Point mutations in a minibinder against an Immunity MXAN-0049 domain-containing protein

Target, the Immunity MXAN-0049 protein domain-containing protein from Hyphomicrobiales: MKLKSGDDWKFTTADGVAHLSALGEDKFILDMNEFGPADGSAMDFTIAAHDVPIVSATLKDALFFVDGLYYYAVAIPEKPSASPHYYAMATDNFIDCFDERKSVFSIFTPDDPVRPDRAGDYHSVIKLIIDPAKAVGHDIFRIKRYPTALIVSERVKITLERGGFTGLDFRLCTE

Starting design, a three-helix minibinder of 81 residues: MSEEEEEFETDRRLRAVVEKAVARYRRAMARGDVSAANFYIRTAEIDLEEIRREYRKNPDLRETTNLIFRQQYFYLRTLLQ

Modelled complex:
């Protein structure tokens, strides 16, 4: 692999392959960017009910290298034959990586007036930080006890940015 | 008000809207008034969107506000009959 000028690859050892997995441990919250294209064109990414991402077919194809993703075709009744194909994207990969020392949060209590069934799950997360050591090798995943956030690896972030897809917003959550 | 304090205030406002709406929803459902129950949920959705629009004007708060908003908003939608 060839290092690029200005990359986060700040060091190479004699066995640089052994250290490449430590590089790019940054993780990002992926959310919808509500400031879509000015021309009103359809977005490649949005988030629907139950925090389910809806992605364009081309965005789905760009993620071919990510394991553990499930895609379900989305019907668009108004334009069934002429519409771009969209997919609901799901992962069953839930990682216990929430960093309670660095995050600012509350937890659902058993007497919550709205969701007593969520007791023990993270409730309001004002600042979301995960422990990157616990998420090594994961590209797209949810956080155990906090499924609201969709987390992506730096590799996924770069892939999607280079693809020029619309509707994406990334925020670093490992520091 | 600092960014962290604005995030706490946003959370408090969103939670208050949802708590009130769910209490009203549950009372309406207990009396069999499905139309009123749905009305309380839809009204709360509007109120949540208004709060989010206010904070959307501050780009430094967008990400956290969206997460807090989605958690509350999508739960309300599961209650609609």
């Amino acid at each position: 692999m060839k290092l690029k000028s200005g990359d986060d690859w700040k060091f190479t050892t004699a066995d640089g392959v052994a250290h490449l997995s430590a590089l790019g441990e940054d993780k990002f919250i992926l959310d919808m960017n509500e400031f879509g294209p000015a021309d009103g064109s359809a977005m490649d990414f949005t988030i629907a009910a139950h925090d389910v991402p809806i992605v364009s077919a081309t965005l789905k194809d760009a993620l071919f290298f990510v394991d553990g993703l499930y895609y379900y075709a989305v019907a668009i009744p108004e334009k069934p034959s002429a519409s771009p194909h969209y997919y609901a994207m799901a992962t069953d990969n839930f990682i216990d990586c929430f960093d309670e020392r660095k995050s600012v949060f509350s937890i659902f209590t058993p007497d919550d007036p709205v969701r007593p069934d969520r007791a023990g799950d993270y409730h309001s997360v004002i600042k979301l930080i995960i422990d990157p050591a616990k998420a090594v090798g994961h590209d797209i995943f949810r956080i155990k006890r906090y499924p609201t956030a969709l987390i992506v690896s730096e590799r996924v972030k770069i892939t999607l940015e280079r693809g020029g897809f619309t509707g994406l917003d990334f925020r670093l959550c490992t520091e | 008000m600092s960014e962290e304090e604005e995030e706490f205030e946003t959370d408090r406002r969103l939670r208050a809207v949802v708590e009130k709406a769910v209490a009203r929803y549950r009372r309406a459902m207990a009396r069999g008034d499905v139309s009123a129950a749905n009305f309380y949920i839809r009204t709360a959705e509007i109120d949540l969107e208004e709060i989010r629009r206010e904070y959307r004007k501050n780009p430094d708060l967008r990400e956290t506000t969206n997460l807090i908003f989605r958690q509350q908003y999508f739960y309300l939608r599961t209650l609609l009959q």

The target site combined strands bearing acidic residues (Asp31, Asp51, Asp169) and Arg171 with several loops, including those at Asn33 to Phe35 and Asp112 to Ile126. In the starting design, helix 1 lay along target Pro113, Val114 and Ile126, helix 2 reached target Glu34, and helix 3 contacted both strands and loops. All structures were computer models, and effects on binding were predicted from them rather than measured. Each variant was compared with the working design, meaning the best design up to that point.

(1) R56V, in helix 2, was predicted to improve binding. Binder Arg56 had formed a salt bridge with target Glu34, whereas valine only grazed Glu34 and Phe35. Elsewhere, binder Arg15 gained a hydrogen bond to target His123, and binder Gln71 gained one to target Thr148 while losing its packing against His123. The salt bridge may have been dispensable because binder Arg52 also paired with Glu34, and a small nonpolar side chain may have suited the nearby aromatic ring. The mutation was carried forward.

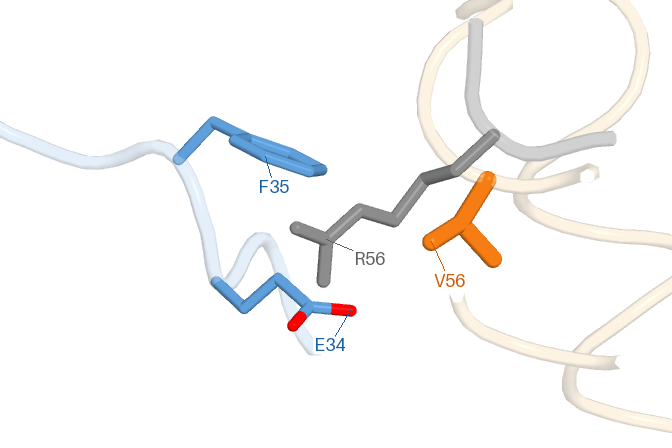
R56V beside target Glu34 and Phe35, with the old side chain in gray, the new one in orange and target residues in blue. Dashes in these pictures mark polar contacts in a single prediction; the discussion ignores those that don't recur across predictions.

(2) E7L, in helix 1, was predicted to improve binding by a large margin. Binder Glu7 had rested against target Ile126, yet leucine made only marginal contact with it. Binder Glu3 gained a salt bridge with target Arg171, while contacts with target Pro113, Val114 and His123 shifted, with both gains and losses. Removing a carboxylate from beside a hydrophobic residue may have helped, as may the new salt bridge, but leucine's own contacts did not explain the size of the effect. E7L joined the working design.

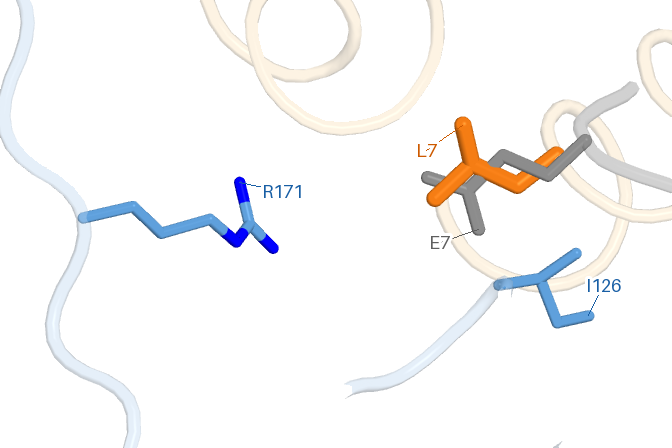
E7L with target Ile126 and Arg171.

(3) Q72H, in helix 3, left predicted binding about the same. Binder Gln72 had hydrogen bonded to target His123 and Ser124, and histidine kept only the bond to Ser124. The bond to His123 therefore seemed to add little. Glutamine was retained.

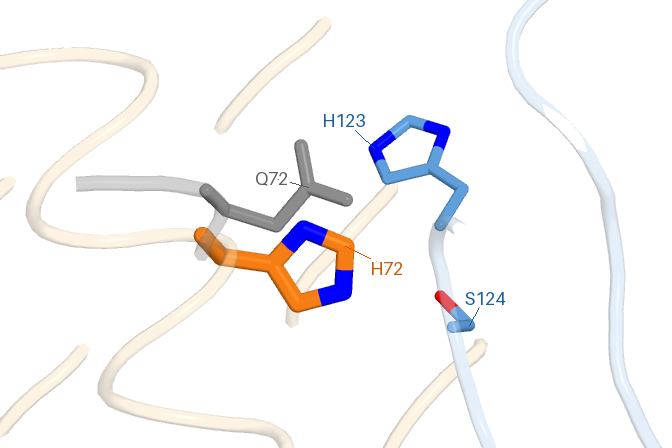
Q72H with target His123 and Ser124.

(4) E4S, near the start of helix 1, had no appreciable effect on predicted binding. Binder Glu4 had merely brushed target Val104 and Ile126, and the shorter serine made no lasting contact, consistent with a peripheral position. The mutation was not adopted.

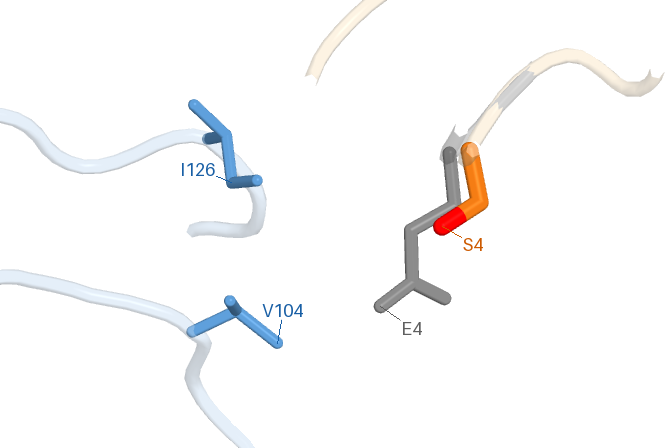
E4S near target Val104 and Ile126.

(5) R26E, in helix 1, was predicted to impair binding. Binder Arg26 had lain against target Pro113 and hydrogen bonded to its backbone, while glutamate found no stable partner. The salt bridge from binder Glu3 to target Arg171 also disappeared, among other shifts. One possible cause was the introduction of negative charge near the target loop containing Asp112, beyond the simple loss of arginine's contacts. The working design kept Arg26.

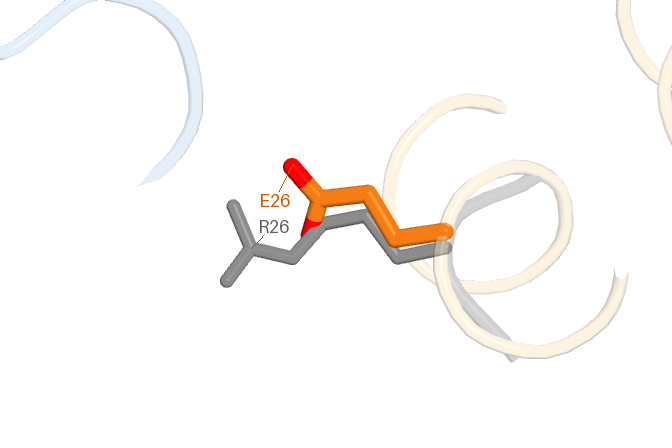
R26E, with the previous binder superimposed on the new pose and no target residue near enough to be drawn.

(6) R62L, early in helix 3, was predicted to impair binding. Binder Arg62 had packed against target Phe35, whereas leucine met target Asp169 instead. The branched side chain thus traded an aromatic neighbor for a carboxylate, probably a poor exchange for a nonpolar group. The variant was set aside.

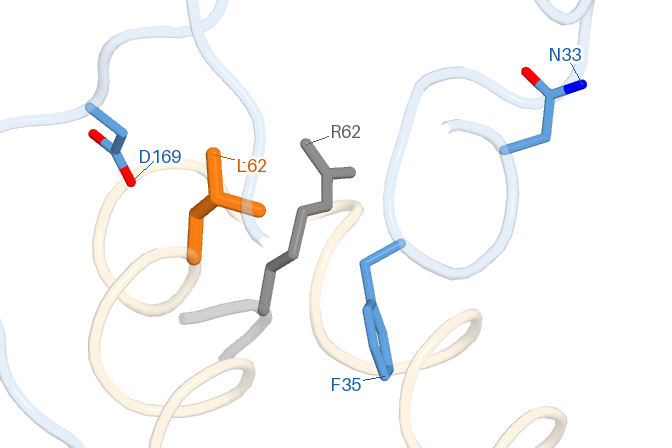
R62L with target Asn33, Phe35 and Asp169.

(7) With N66H, in helix 3, predicted binding was essentially unchanged. Binder Asn66 had only skimmed target Asp31, Met32 and Glu34, while the larger histidine packed against Met32 and hydrogen bonded to Glu34. Among other changes, binder Tyr75 lost its contact with target Phe108 and its hydrogen bond to target Asp112, so gains and losses may have cancelled. Asparagine stayed in place.

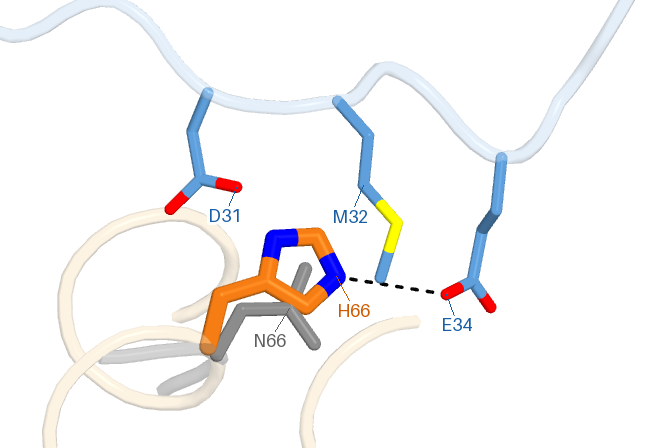
N66H with target Asp31, Met32 and Glu34.

(8) R62M, in helix 3, was predicted neither to improve nor to impair binding. Methionine preserved arginine's contact with target Phe35 and also reached target Asn33, Glu34 and Asp169. Taken with R62L, this suggested that a long, flexible side chain able to reach Phe35 mattered more here than positive charge. The mutation was not carried forward.

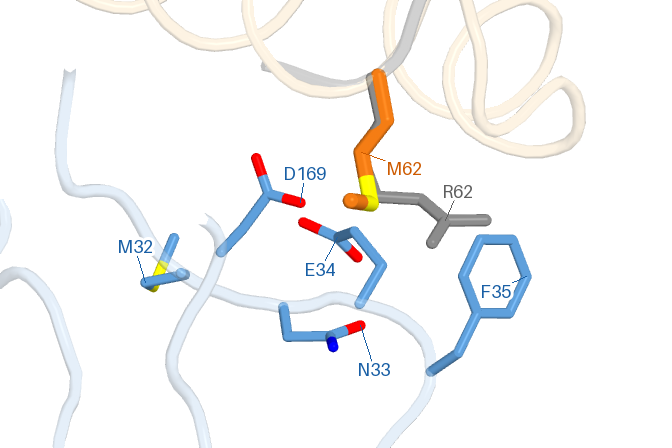
R62M with target Met32, Asn33, Glu34, Phe35 and Asp169.

(9) The helix 1 charge reversal R15E was predicted to impair binding. Binder Arg15 had been in only faint contact with target Ser124, and glutamate formed hydrogen bonds to both Ser124 and His123. At the same time, binder Gln71 lost its packing and its backbone hydrogen bond with target His123. The new bonds may have displaced more useful ones, or failed to repay the cost of stripping water from a carboxylate. Arg15 was retained.

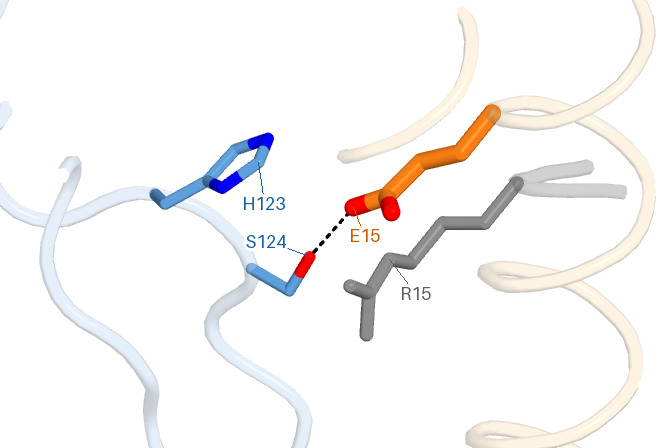
R15E with target His123 and Ser124.

(10) Q71E, in helix 3, was also predicted to impair binding. Binder Gln71 had hydrogen bonded to target Arg118 and to the backbone of target Tyr122 and His123. Glutamate made a salt bridge with Arg118 and a hydrogen bond to target Thr148, but lost the backbone bonds, plausibly because it lacks the amide's hydrogen bond donor. Its packing against His123 also vanished, as did the contact of binder Tyr75 with target Phe108 and its hydrogen bond to target Asp112. Together, these losses may have outweighed the salt bridge. The working design was unchanged.

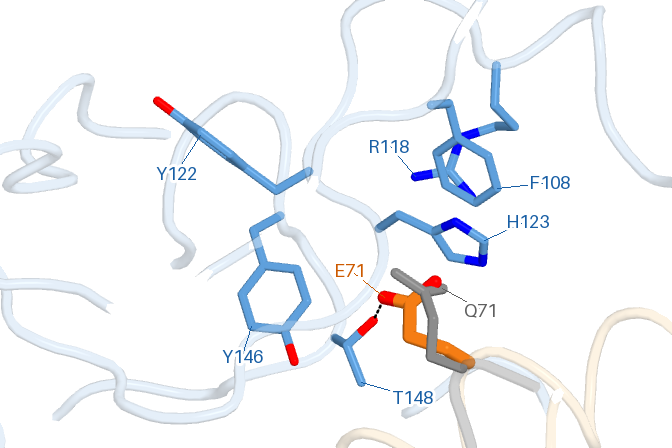
Q71E with target Phe108, Arg118, Tyr122, His123, Tyr146 and Thr148.

(11) E63V, in helix 3, was predicted to improve binding. Binder Glu63 had contacted target Ile29 and Arg171, but its carboxylate lay close to that of target Asp31. Valine kept both contacts and also fitted against target Asp31 and Asp169. Relief of charge repulsion was the likely benefit, perhaps aided by a nonpolar match with Ile29. The mutation entered the working design alongside R56V and E7L.

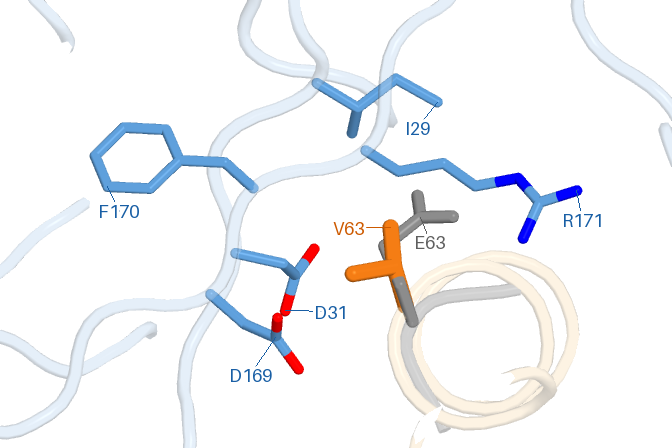
E63V with target Ile29, Asp31, Asp169, Phe170 and Arg171.

(12) K57I, in helix 2, made little difference to predicted binding. Binder Lys57 had scarcely reached target Phe35, and isoleucine packed against the ring. Binder Val56 and Arg62 already contacted that residue, which may have left little to gain. Lysine was kept.

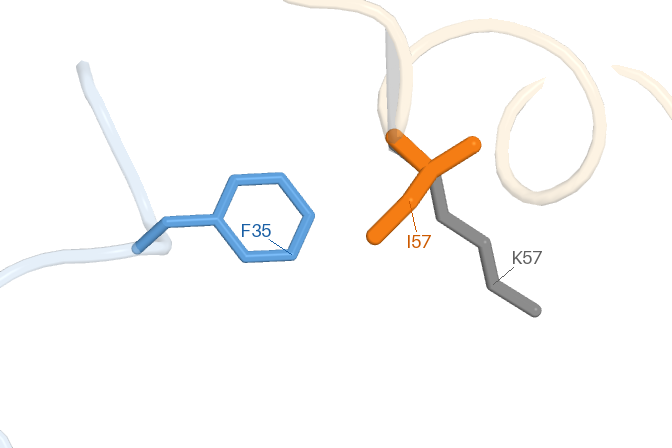
K57I beside target Phe35.

(13) R70Q, in helix 3, left predicted binding roughly level. Binder Arg70 had formed salt bridges with target Asp31 and Asp51, touched target Ile47 and hydrogen bonded to the backbone of target Thr148. Glutamine simply rested against Thr148. New contacts elsewhere may have compensated, including a hydrogen bond from binder Asn66 to target Asp31 and packing of binder Phe69 against target His50. Salt bridges can also yield little net benefit, since both partners must shed water. The mutation was not adopted.

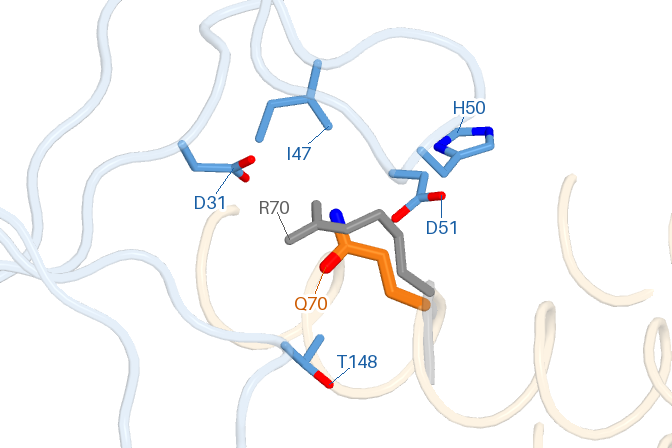
R70Q with target Asp31, Ile47, His50, Asp51 and Thr148.

(14) For R26V, in helix 1, no clear change in binding was predicted. Valine gave up the hydrogen bond from binder Arg26 to the backbone of target Pro113 and made no persistent contact of its own. This supported the idea that R26E had suffered from its negative charge, although the two mutations were made in different working designs. Arginine remained.

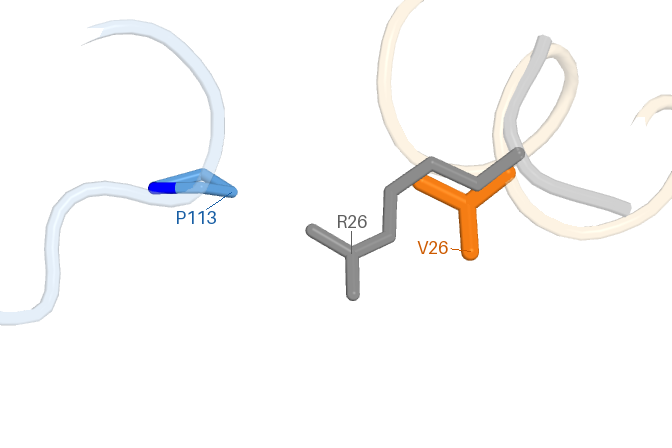
R26V near target Pro113.

(15) Q71E, now made in the working design containing E63V, was predicted to leave binding about the same. Glutamate again paired with target Arg118, hydrogen bonded to target Thr148 and lost the bonds to the backbone of Tyr122 and His123. This time it stayed packed against target His123 and also reached target Phe108, while binder Tyr75 kept its contacts. The preserved packing may explain the difference from variant 10. Gln71 was retained.

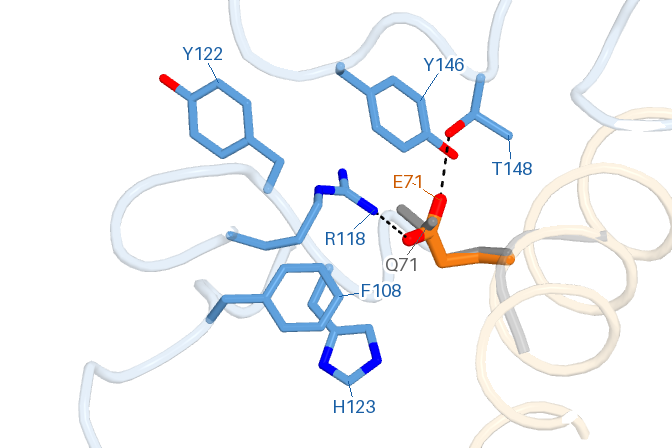
Q71E in the design containing E63V, with target Phe108, Arg118, Tyr122, His123, Tyr146 and Thr148.

The best design overall was variant 11, which combined E7L, R56V and E63V and was predicted to bind far better than the starting design. Its sequence was: MSEEEELFETDRRLRAVVEKAVARYRRAMARGDVSAANFYIRTAEIDLEEIRREYVKNPDLRVTTNLIFRQQYFYLRTLLQ

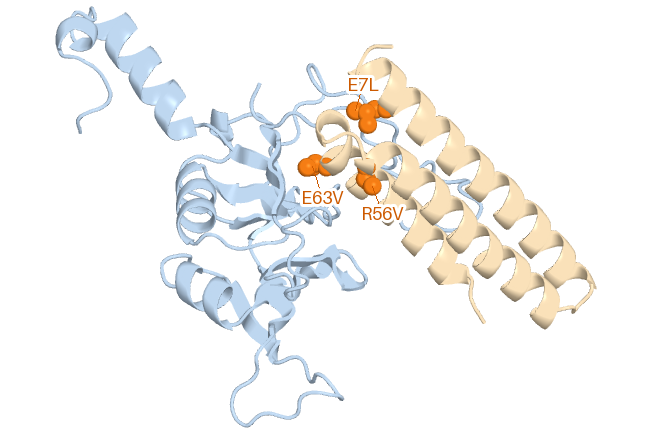
The whole final complex, with the target in pale blue, the binder in pale orange and the side chains that differ from the start as orange spheres.

In the confidently predicted final interface, helix 3 supplied most of the contacts. Binder Val63 and Leu67 offered nonpolar surface to target Ile29, binder Gln71 hydrogen bonded to target Arg118, Thr148 and the backbone of Tyr122 and His123, and binder Tyr75 lay among target Phe108, Asp112, Val114 and Arg115. On helix 1, binder Phe8 and Asp11 met target Ile126, and binder Val22 met target Pro113 and Val114. Of these binder positions only 63 and 71 were mutated, so the importance of the others was inferred from structure alone.

The predictions favored uncharged, aliphatic side chains at binder position 7 near target Ile126, at position 56 beside target Phe35, and at position 63 against target Ile29, Asp31 and Asp169. They also favored a long side chain that reached Phe35 from binder position 62, with arginine or methionine preferred to leucine, while glutamine was the safer choice at position 71. Glutamate was the main residue to avoid, being disfavored at binder positions 7, 15, 26 and 63 and, in one background, at 71. Added contacts at binder positions 57 and 66 brought no clear predicted gain, and the salt bridges at position 70 could be given up, so the placement of charge appeared to matter more than the abundance of contacts.